Substitutions in an antibody Fv against 3-hydroxyanthranilate 3,4-dioxygenase

The target was 3-hydroxyanthranilate 3,4-dioxygenase, and the binder was an antibody Fv made of a heavy chain (HC) and a light chain (LC).

Target sequence: MRELKPFNFREWIDQHRHLLKPPVCNKQVFEDTEFIIMVVGGPNRRKDYHYDEGEEFFYQIEGDMVLKIMEDGKPKDIRIREGDIFLLPPRIPHSPQRFADTVGLVIERKRRPSEKDGLLWYCDNCSNLLYEEYFQLENIEKDLPPVFERFYSSKENRTCKKCGTVMEVP

Starting design: VH: EVQLLESGGGLVQPGGSLRLSCAASGFELEGNRLSWVRQAPGKGLEWVSAIRGSDDETYYADSVKGRFTISRDNSKNTLYLQMNSLRAEDTAVYYCAKFTLTGHYWGQGTLVTVSS VL: DIQMTQSPSSLSASVGDRVTITCRASQSIGNDLNWYQQKPGKAPKLLIYAASRLQSGVPSRFSGSGSGTDFTLTISSLQPEDFATYYCQQIDLTGRTTFGQGTKVEIK

The two are predicted to dock like this:
Amino acid sequence: MRELKPFNFREWIDQHRHLLKPPVCNKQVFEDTEFIIMVVGGPNRRKDYHYDEGEEFFYQIEGDMVLKIMEDGKPKDIRIREGDIFLLPPRIPHSPQRFADTVGLVIERKRRPSEKDGLLWYCDNCSNLLYEEYFQLENIEKDLPPVFERFYSSKENRTCKKCGTVMEVP
Amino acid sequence: EVQLLESGGGLVQPGGSLRLSCAASGFELEGNRLSWVRQAPGKGLEWVSAIRGSDDETYYADSVKGRFTISRDNSKNTLYLQMNSLRAEDTAVYYCAKFTLTGHYWGQGTLVTVSS
Amino acid sequence: DIQMTQSPSSLSASVGDRVTITCRASQSIGNDLNWYQQKPGKAPKLLIYAASRLQSGVPSRFSGSGSGTDFTLTISSLQPEDFATYYCQQIDLTGRTTFGQGTKVEIK
């Protein structure tokens, strides 16, 4: 049950820093809410892009991050510096690149029952789409790993149909 | 545990050059803002330079601008300060530092003496 | 650049005394102010961040207050290990920072 009592965010971050590192890397500030408010650390360097039907808000509290997006078939890096805010519009594939010992704030909204999240991979050489899969996101720990397994276990999926480059398994 | 270790200090003549190094362990420099701070003997702390985390944008105190260059090598997890056209007033203990929202990390410092 | 002015530049006090050190910024800095303790031959140690928040492991006799341009560090009952030099530091997110000139606290 959530208390109706404000608390100091900087102190809260300090108390939870151990969760802002591998293996966990994030912590929700409030549980079971319409706004999903997370504090996120690193390192986290991923090749997958995430897609959702809502907006995502970013604020870098300590250190920088790079948000890779796919815009009109072309990759673009959006640098979000310490102190910056950024609002990502809906339905833009994005891949957060986070450095060790950094602290970010991410705000999303609770998914509606009809909405699906997506995971996508693009060719490292020519940016051609390699694979995409959509699913109802209810639990990140349970819902994401099977998708990663389906992509990375298939050399056919990892092989670019346009240029032939094969993405390596991490 | 985070550790910062400065090296490269020493005695140098006015007009000379020196490069300081700061080796980091227990955290990665990439993505993190880093600073050099100096302290002349018997004097207070003076900020010298900083480098941004992700794009190597650099900042300098007016007293060193044009003479000092901050840089880093992420593959070696090491921060550098190239000091050129050194003057007697540059004599100080030089610290590398990382300042966070709720904390700080300082090295132990390395002494630079500029004297004839 | 923002100028940070500490007062006093030095003071003498006895064990058990209440000590107050002030820091004034040349323009408003909100609560973006840290306090450090430094002993001879050592790197500075953070005591207070965000003007009033106590760093982990720092004794509760240290406290900070203020916002905007006027800030205060208080040691409620001075201990032998508290004889040191204290610095305020203005932090901004662009990468620049400014320190006050320091306040030396000596045993009387």

All structures and all effects on binding described here were computed, not measured. Residues are numbered sequentially along each chain.

1. The first trial made the substitution HC E30L in CDR-H1. In the starting design, HC E30 lay against target F99, a loop residue. The E30L variant was predicted to show poorer binding, so the starting design remained the running best. The model did not place L30 reliably, so its contacts are unknown. Leucine is nonpolar and might have been expected to suit a phenylalanine; the loss of glutamate's negative charge is one possible reason for the result.

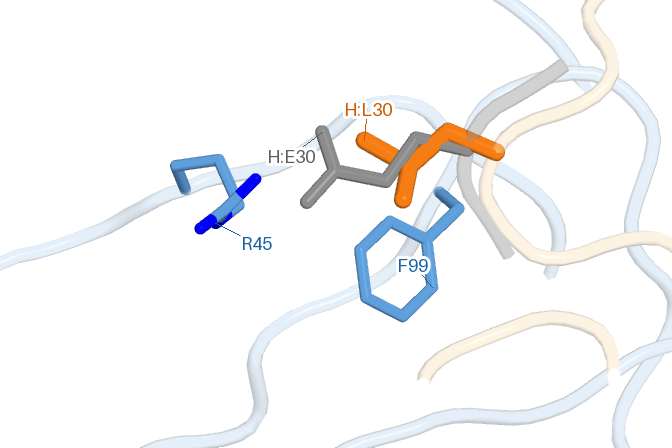
HC E30L near target R45 and F99, with the old side chain in gray, the new one in orange and the target's residues in blue. The close-ups each come from a single predicted structure, whose polar contacts are dashed; the discussion ignores those that don't recur across predictions.

2. The second trial joined HC T100G in CDR-H3 with LC R53I in CDR-L2. HC T100 had packed against target E62, while LC R53 had touched target N8 and formed a salt bridge with target E11. Swapping in T100G + R53I was predicted to leave the binder a stronger binder of the target, and the pair was carried forward as the new running best. HC G100 kept only slight contact with E62, LC I53 packed against N8 and E11, and HC K98 gained a salt bridge with E62. That new charge pairing may have helped, but the trial could not divide the credit between the two substitutions.

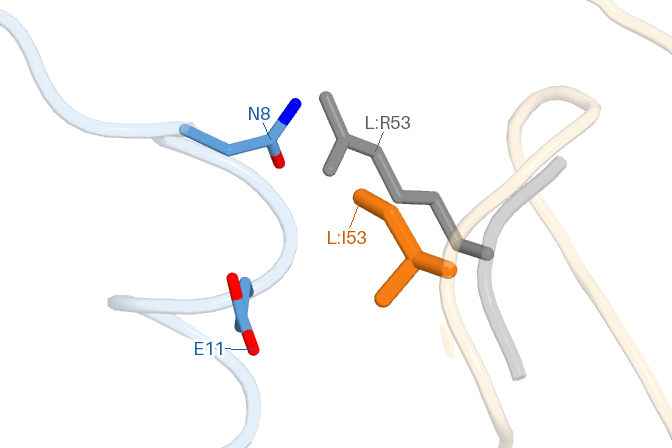
LC R53I beside target N8 and E11.

3. The third trial made the substitution HC L101K in CDR-H3. HC L101 had packed against target R10, I13, I61 and E62, and its backbone had hydrogen-bonded to E62. The L101K variant was predicted to be a far weaker binder than the running best, which was kept. No reliable position was modelled for K101. A likely reason is that a charged lysine was a poor substitute for a nonpolar side chain resting partly on two isoleucines.

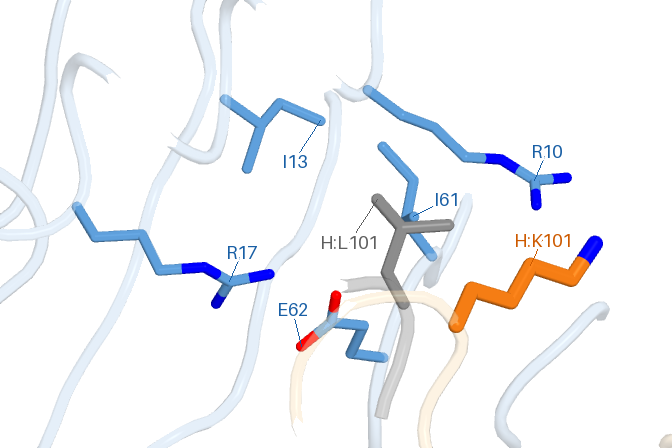
HC L101K among target R10, I13, R17, I61 and E62.

4. The fourth trial combined two CDR-H3 substitutions, HC G100T + G103P. HC G100 had only grazed target E62, and HC G103 had held no steady contact with the target. The G100T + G103P variant was predicted to show much poorer binding, and the running best was unchanged. Neither new side chain was placed with confidence, so the contacts do not explain the loss, and the trial could not say which substitution caused it.

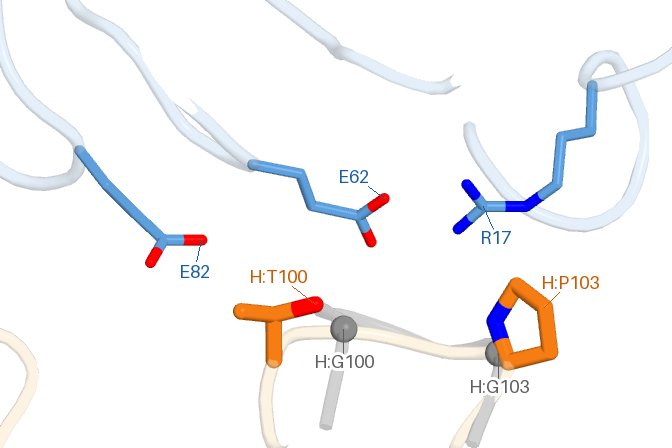
HC G100T and G103P near target R17, E62 and E82.

5. The fifth trial combined HC E28D + G31A, both in CDR-H1. HC E28 had packed against target A100, and HC G31 had shared a backbone-to-backbone hydrogen bond with target D64. Swapping in E28D + G31A was predicted to leave the binder a weaker binder of the target, so the pair was dropped. D28 packed against F99 and its side chain hydrogen-bonded to the backbone of A100; A31 kept the bond to D64 and also touched F99. HC K98 now formed a salt bridge with target D101. Elsewhere, however, HC E30 lost its contact with F99, HC R52 its packing on R81, and HC T102 its hydrogen bond to D14. These losses may have outweighed the gains, though neither substitution was tested alone.

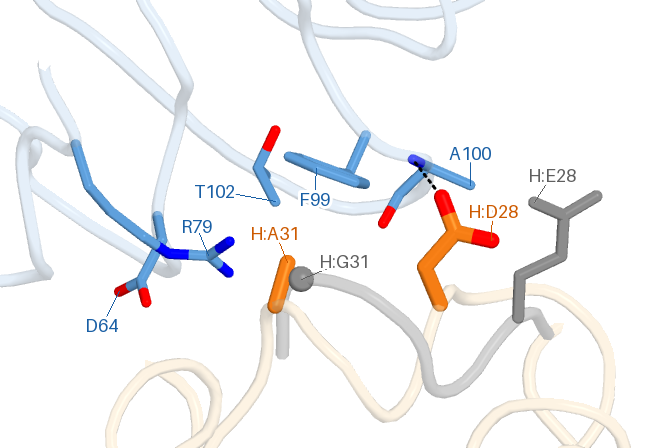
HC G31A and E28D near target D64, R79, F99, A100 and T102.

6. The sixth trial made the substitution HC G31N at the same glycine, whose backbone hydrogen-bonded with that of target D64. The G31N variant was predicted to be a far weaker binder than the running best, which stood. The model gave no dependable position for N31. Glycine has no side chain, so the added bulk of asparagine may have been hard to accommodate so close to the target.

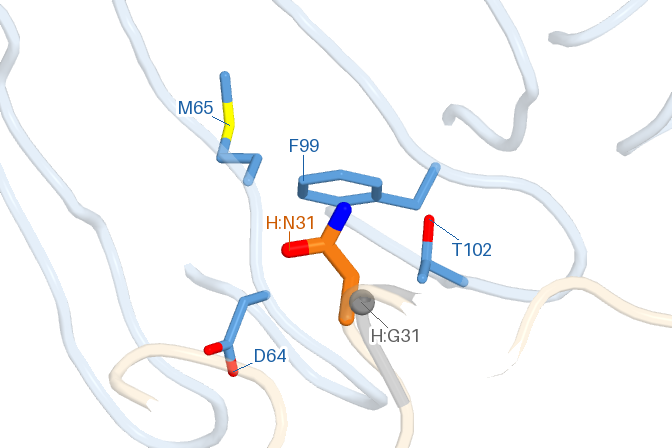
HC G31N, laid onto the earlier design's pose, near target D64, M65, F99 and T102.

7. The seventh trial made the substitution HC N32H in CDR-H1. The side chain of HC N32 had hydrogen-bonded to the backbone of target A100. The N32H variant was predicted to show better binding and became the running best. H32 kept a side-chain hydrogen bond to the backbone of A100 and also packed against target D101 and T102. The larger, aromatic side chain probably helped by covering more of this loop without giving up the polar contact.

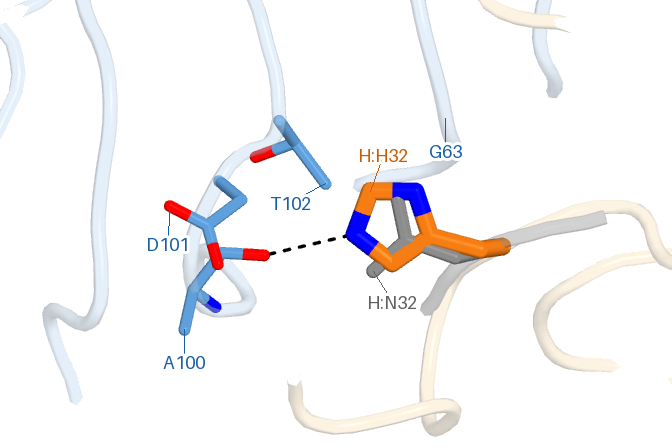
HC N32H against target G63, A100, D101 and T102.

8. The eighth trial combined HC E30L + G100S. HC E30 had rested on target F99, and HC G100 had made only marginal contact with target E62. Swapping in E30L + G100S was predicted to leave the binder a weaker binder of the target, and the pair was not kept. L30 still packed against F99, S100 packed against E62, and HC E28 regained contact with A100. The backbone hydrogen bond of HC L101 moved from E62 to R10, while HC R52 lost its hydrogen bond to the backbone of E82 and LC D32 lost its salt bridge with R10. Those lost polar contacts may account for the result, but the trial did not separate the two substitutions.

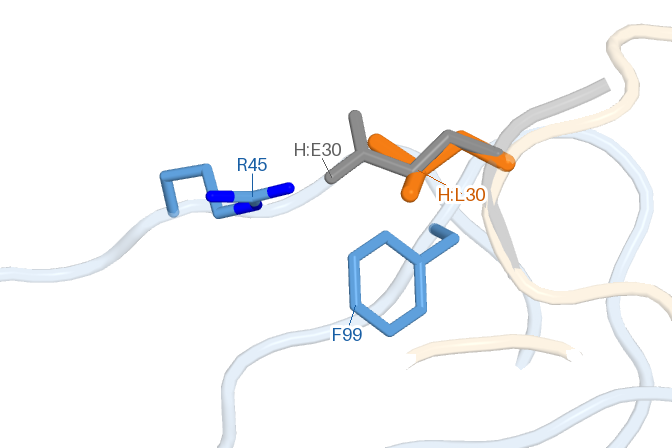
HC E30L near target R45 and F99.

9. The ninth trial combined HC E30D + G100T. The old residues were the same two, with HC E30 against target F99 and HC G100 barely reaching target E62. The E30D + G100T variant was predicted to be a far weaker binder than the running best, which was retained. D30 still packed against F99, and T100 packed against E62. These contacts do not explain so large a loss.

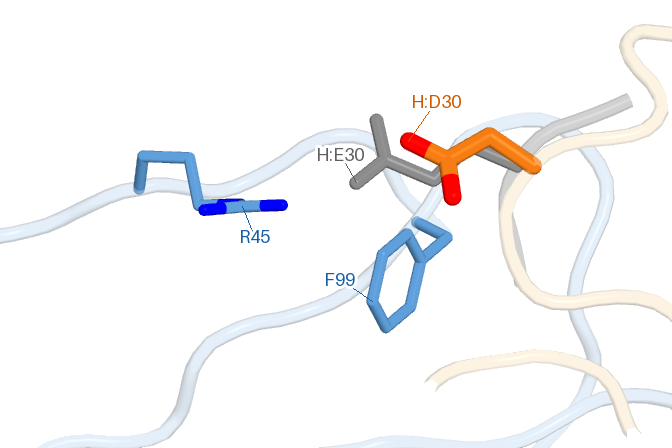
HC E30D near target R45 and F99.

10. The tenth trial combined HC F27H in CDR-H1 with HC E57Y in CDR-H2. HC F27 had packed against target D101, and HC E57 had formed a salt bridge with target R81. The F27H + E57Y variant was predicted to show poorer binding, leaving the running best in place. H27 still packed against D101, but Y57 had no steady contact with the target. HC R52 also lost its hydrogen bond to the backbone of E82. Tyrosine cannot replace glutamate's charge, so the missing salt bridge is a plausible reason, though the share due to F27H is unknown.

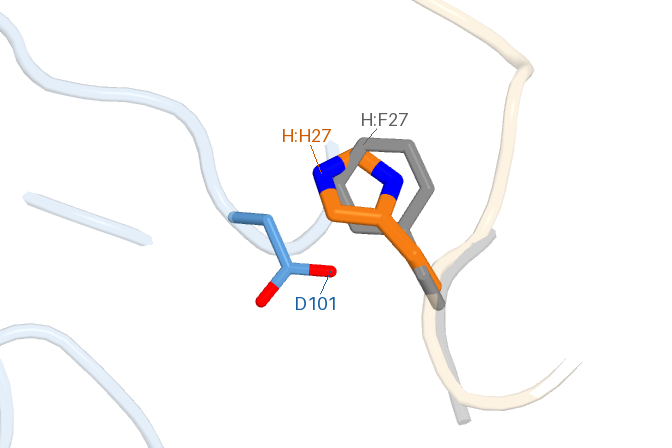
HC F27H beside target D101.

11. The eleventh trial made the substitution HC E30P, again at the residue lying on target F99. Swapping in E30P was predicted to leave the binder a weaker binder of the target, and it was not carried forward. P30 still packed against F99, and HC D55 no longer sat close to the like-charged target D64, a change that might have been expected to help. The contacts therefore do not explain the result. As with E30L, the loss of a negative charge is a possible cause.

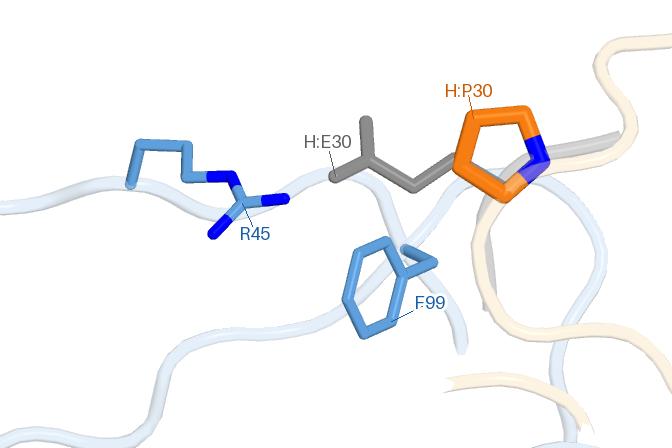
HC E30P near target R45 and F99.

12. The twelfth trial made the substitution HC G103R in CDR-H3. HC G103 had barely met target R17, a helix residue. The G103R variant was predicted to be a stronger binder than the running best and took its place. R103 formed a salt bridge with target D14, although it also lay close to the like-charged R17. The attraction to D14 probably outweighed that repulsion.

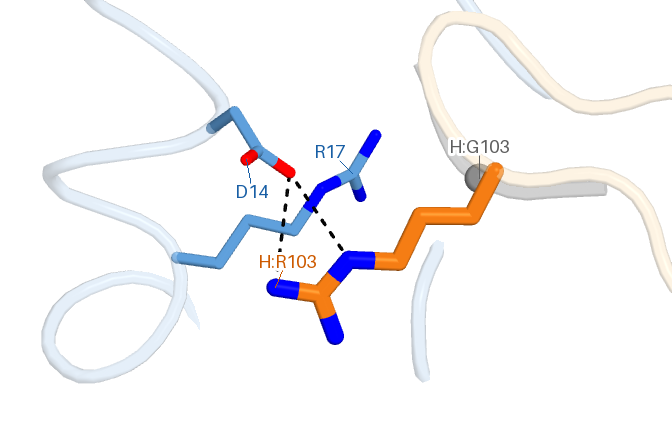
HC G103R beside target D14 and R17.

13. The thirteenth trial combined HC R33T in CDR-H1 with HC T102Q in CDR-H3. HC R33 had formed a salt bridge with target E82, while HC T102 had packed against target R10 and D14 and hydrogen-bonded to D14 and R17. The R33T + T102Q variant was predicted to show much poorer binding, so the running best was kept. Neither new side chain was placed reliably. Threonine carries no charge to pair with E82, which may explain part of the loss; the effect of T102Q alone was not tested.

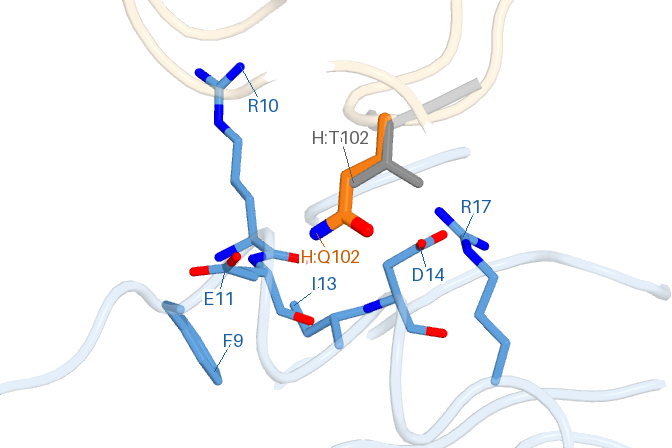
HC T102Q, laid onto the earlier design's pose, near target F9, R10, E11, I13, D14 and R17.

14. The fourteenth trial made the substitution HC G100T alone, at the glycine that only skimmed target E62. Swapping in G100T was predicted to leave the binder a weaker binder of the target, and glycine was kept. T100 packed against E62 and hydrogen-bonded to it. In exchange, HC K98 lost its salt bridge with E62, HC F27 its contact with D101, and HC L101 its packing on I13. The new contacts at E62 probably did not repay those losses.

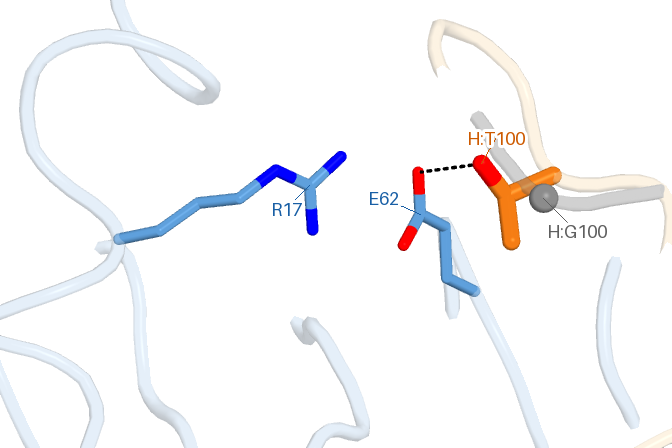
HC G100T near target R17 and E62.

The best design overall was therefore the one reached in trial 12, carrying HC N32H, T100G and G103R with LC R53I. It was predicted to bind far more strongly than the starting design.

Final design: VH: EVQLLESGGGLVQPGGSLRLSCAASGFELEGHRLSWVRQAPGKGLEWVSAIRGSDDETYYADSVKGRFTISRDNSKNTLYLQMNSLRAEDTAVYYCAKFGLTRHYWGQGTLVTVSS VL: DIQMTQSPSSLSASVGDRVTITCRASQSIGNDLNWYQQKPGKAPKLLIYAASILQSGVPSRFSGSGSGTDFTLTISSLQPEDFATYYCQQIDLTGRTTFGQGTKVEIK

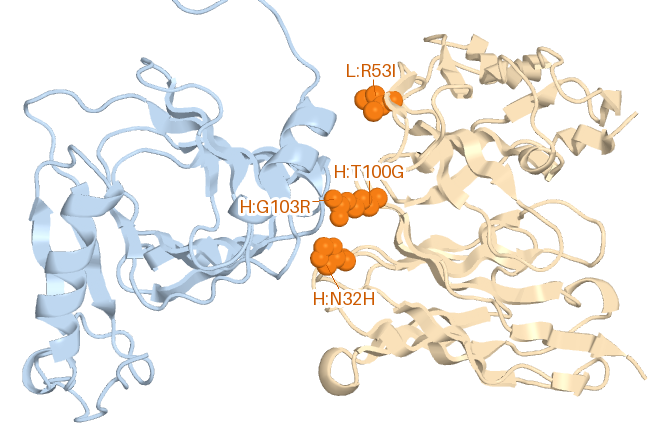
The whole final complex, with the target in pale blue, the binder in pale orange and the side chains that differ from the start as orange spheres.

What the predictions favor against this target is a heavy chain that matches its charges around one nonpolar contact. At HC 101 they favor a nonpolar side chain, since leucine packed against R10, I13, I61 and E62 and lysine fared far worse. At HC 103 they favor a positive charge, which can pair with D14. At HC 100 they favor glycine: threonine was worse on its own, and in the final model HC K98 pairs with E62.

In CDR-H1, histidine at HC 32 is favored for joining a hydrogen bond at A100 to packing on D101 and T102. Glycine at HC 31 is best left alone, as asparagine was far worse and alanine was worse in company with E28D. Glutamate is favored at HC 30, where leucine and proline each lost ground alone; in the final model it packs on F99 and pairs with R45. Aspartate there was tried only alongside G100T, so its own effect is unclear.

Other lessons are less certain. Acidic HC E57 pairs with R81 and basic HC R33 with E82, and replacing either with an uncharged residue coincided with a loss, but always beside a second substitution. The same doubt covers HC T102 and the gain that included LC R53I. The main things to avoid are a charge in place of HC L101, added bulk at HC G31 or G100, and the removal of side chains whose charges are already paired with the target's.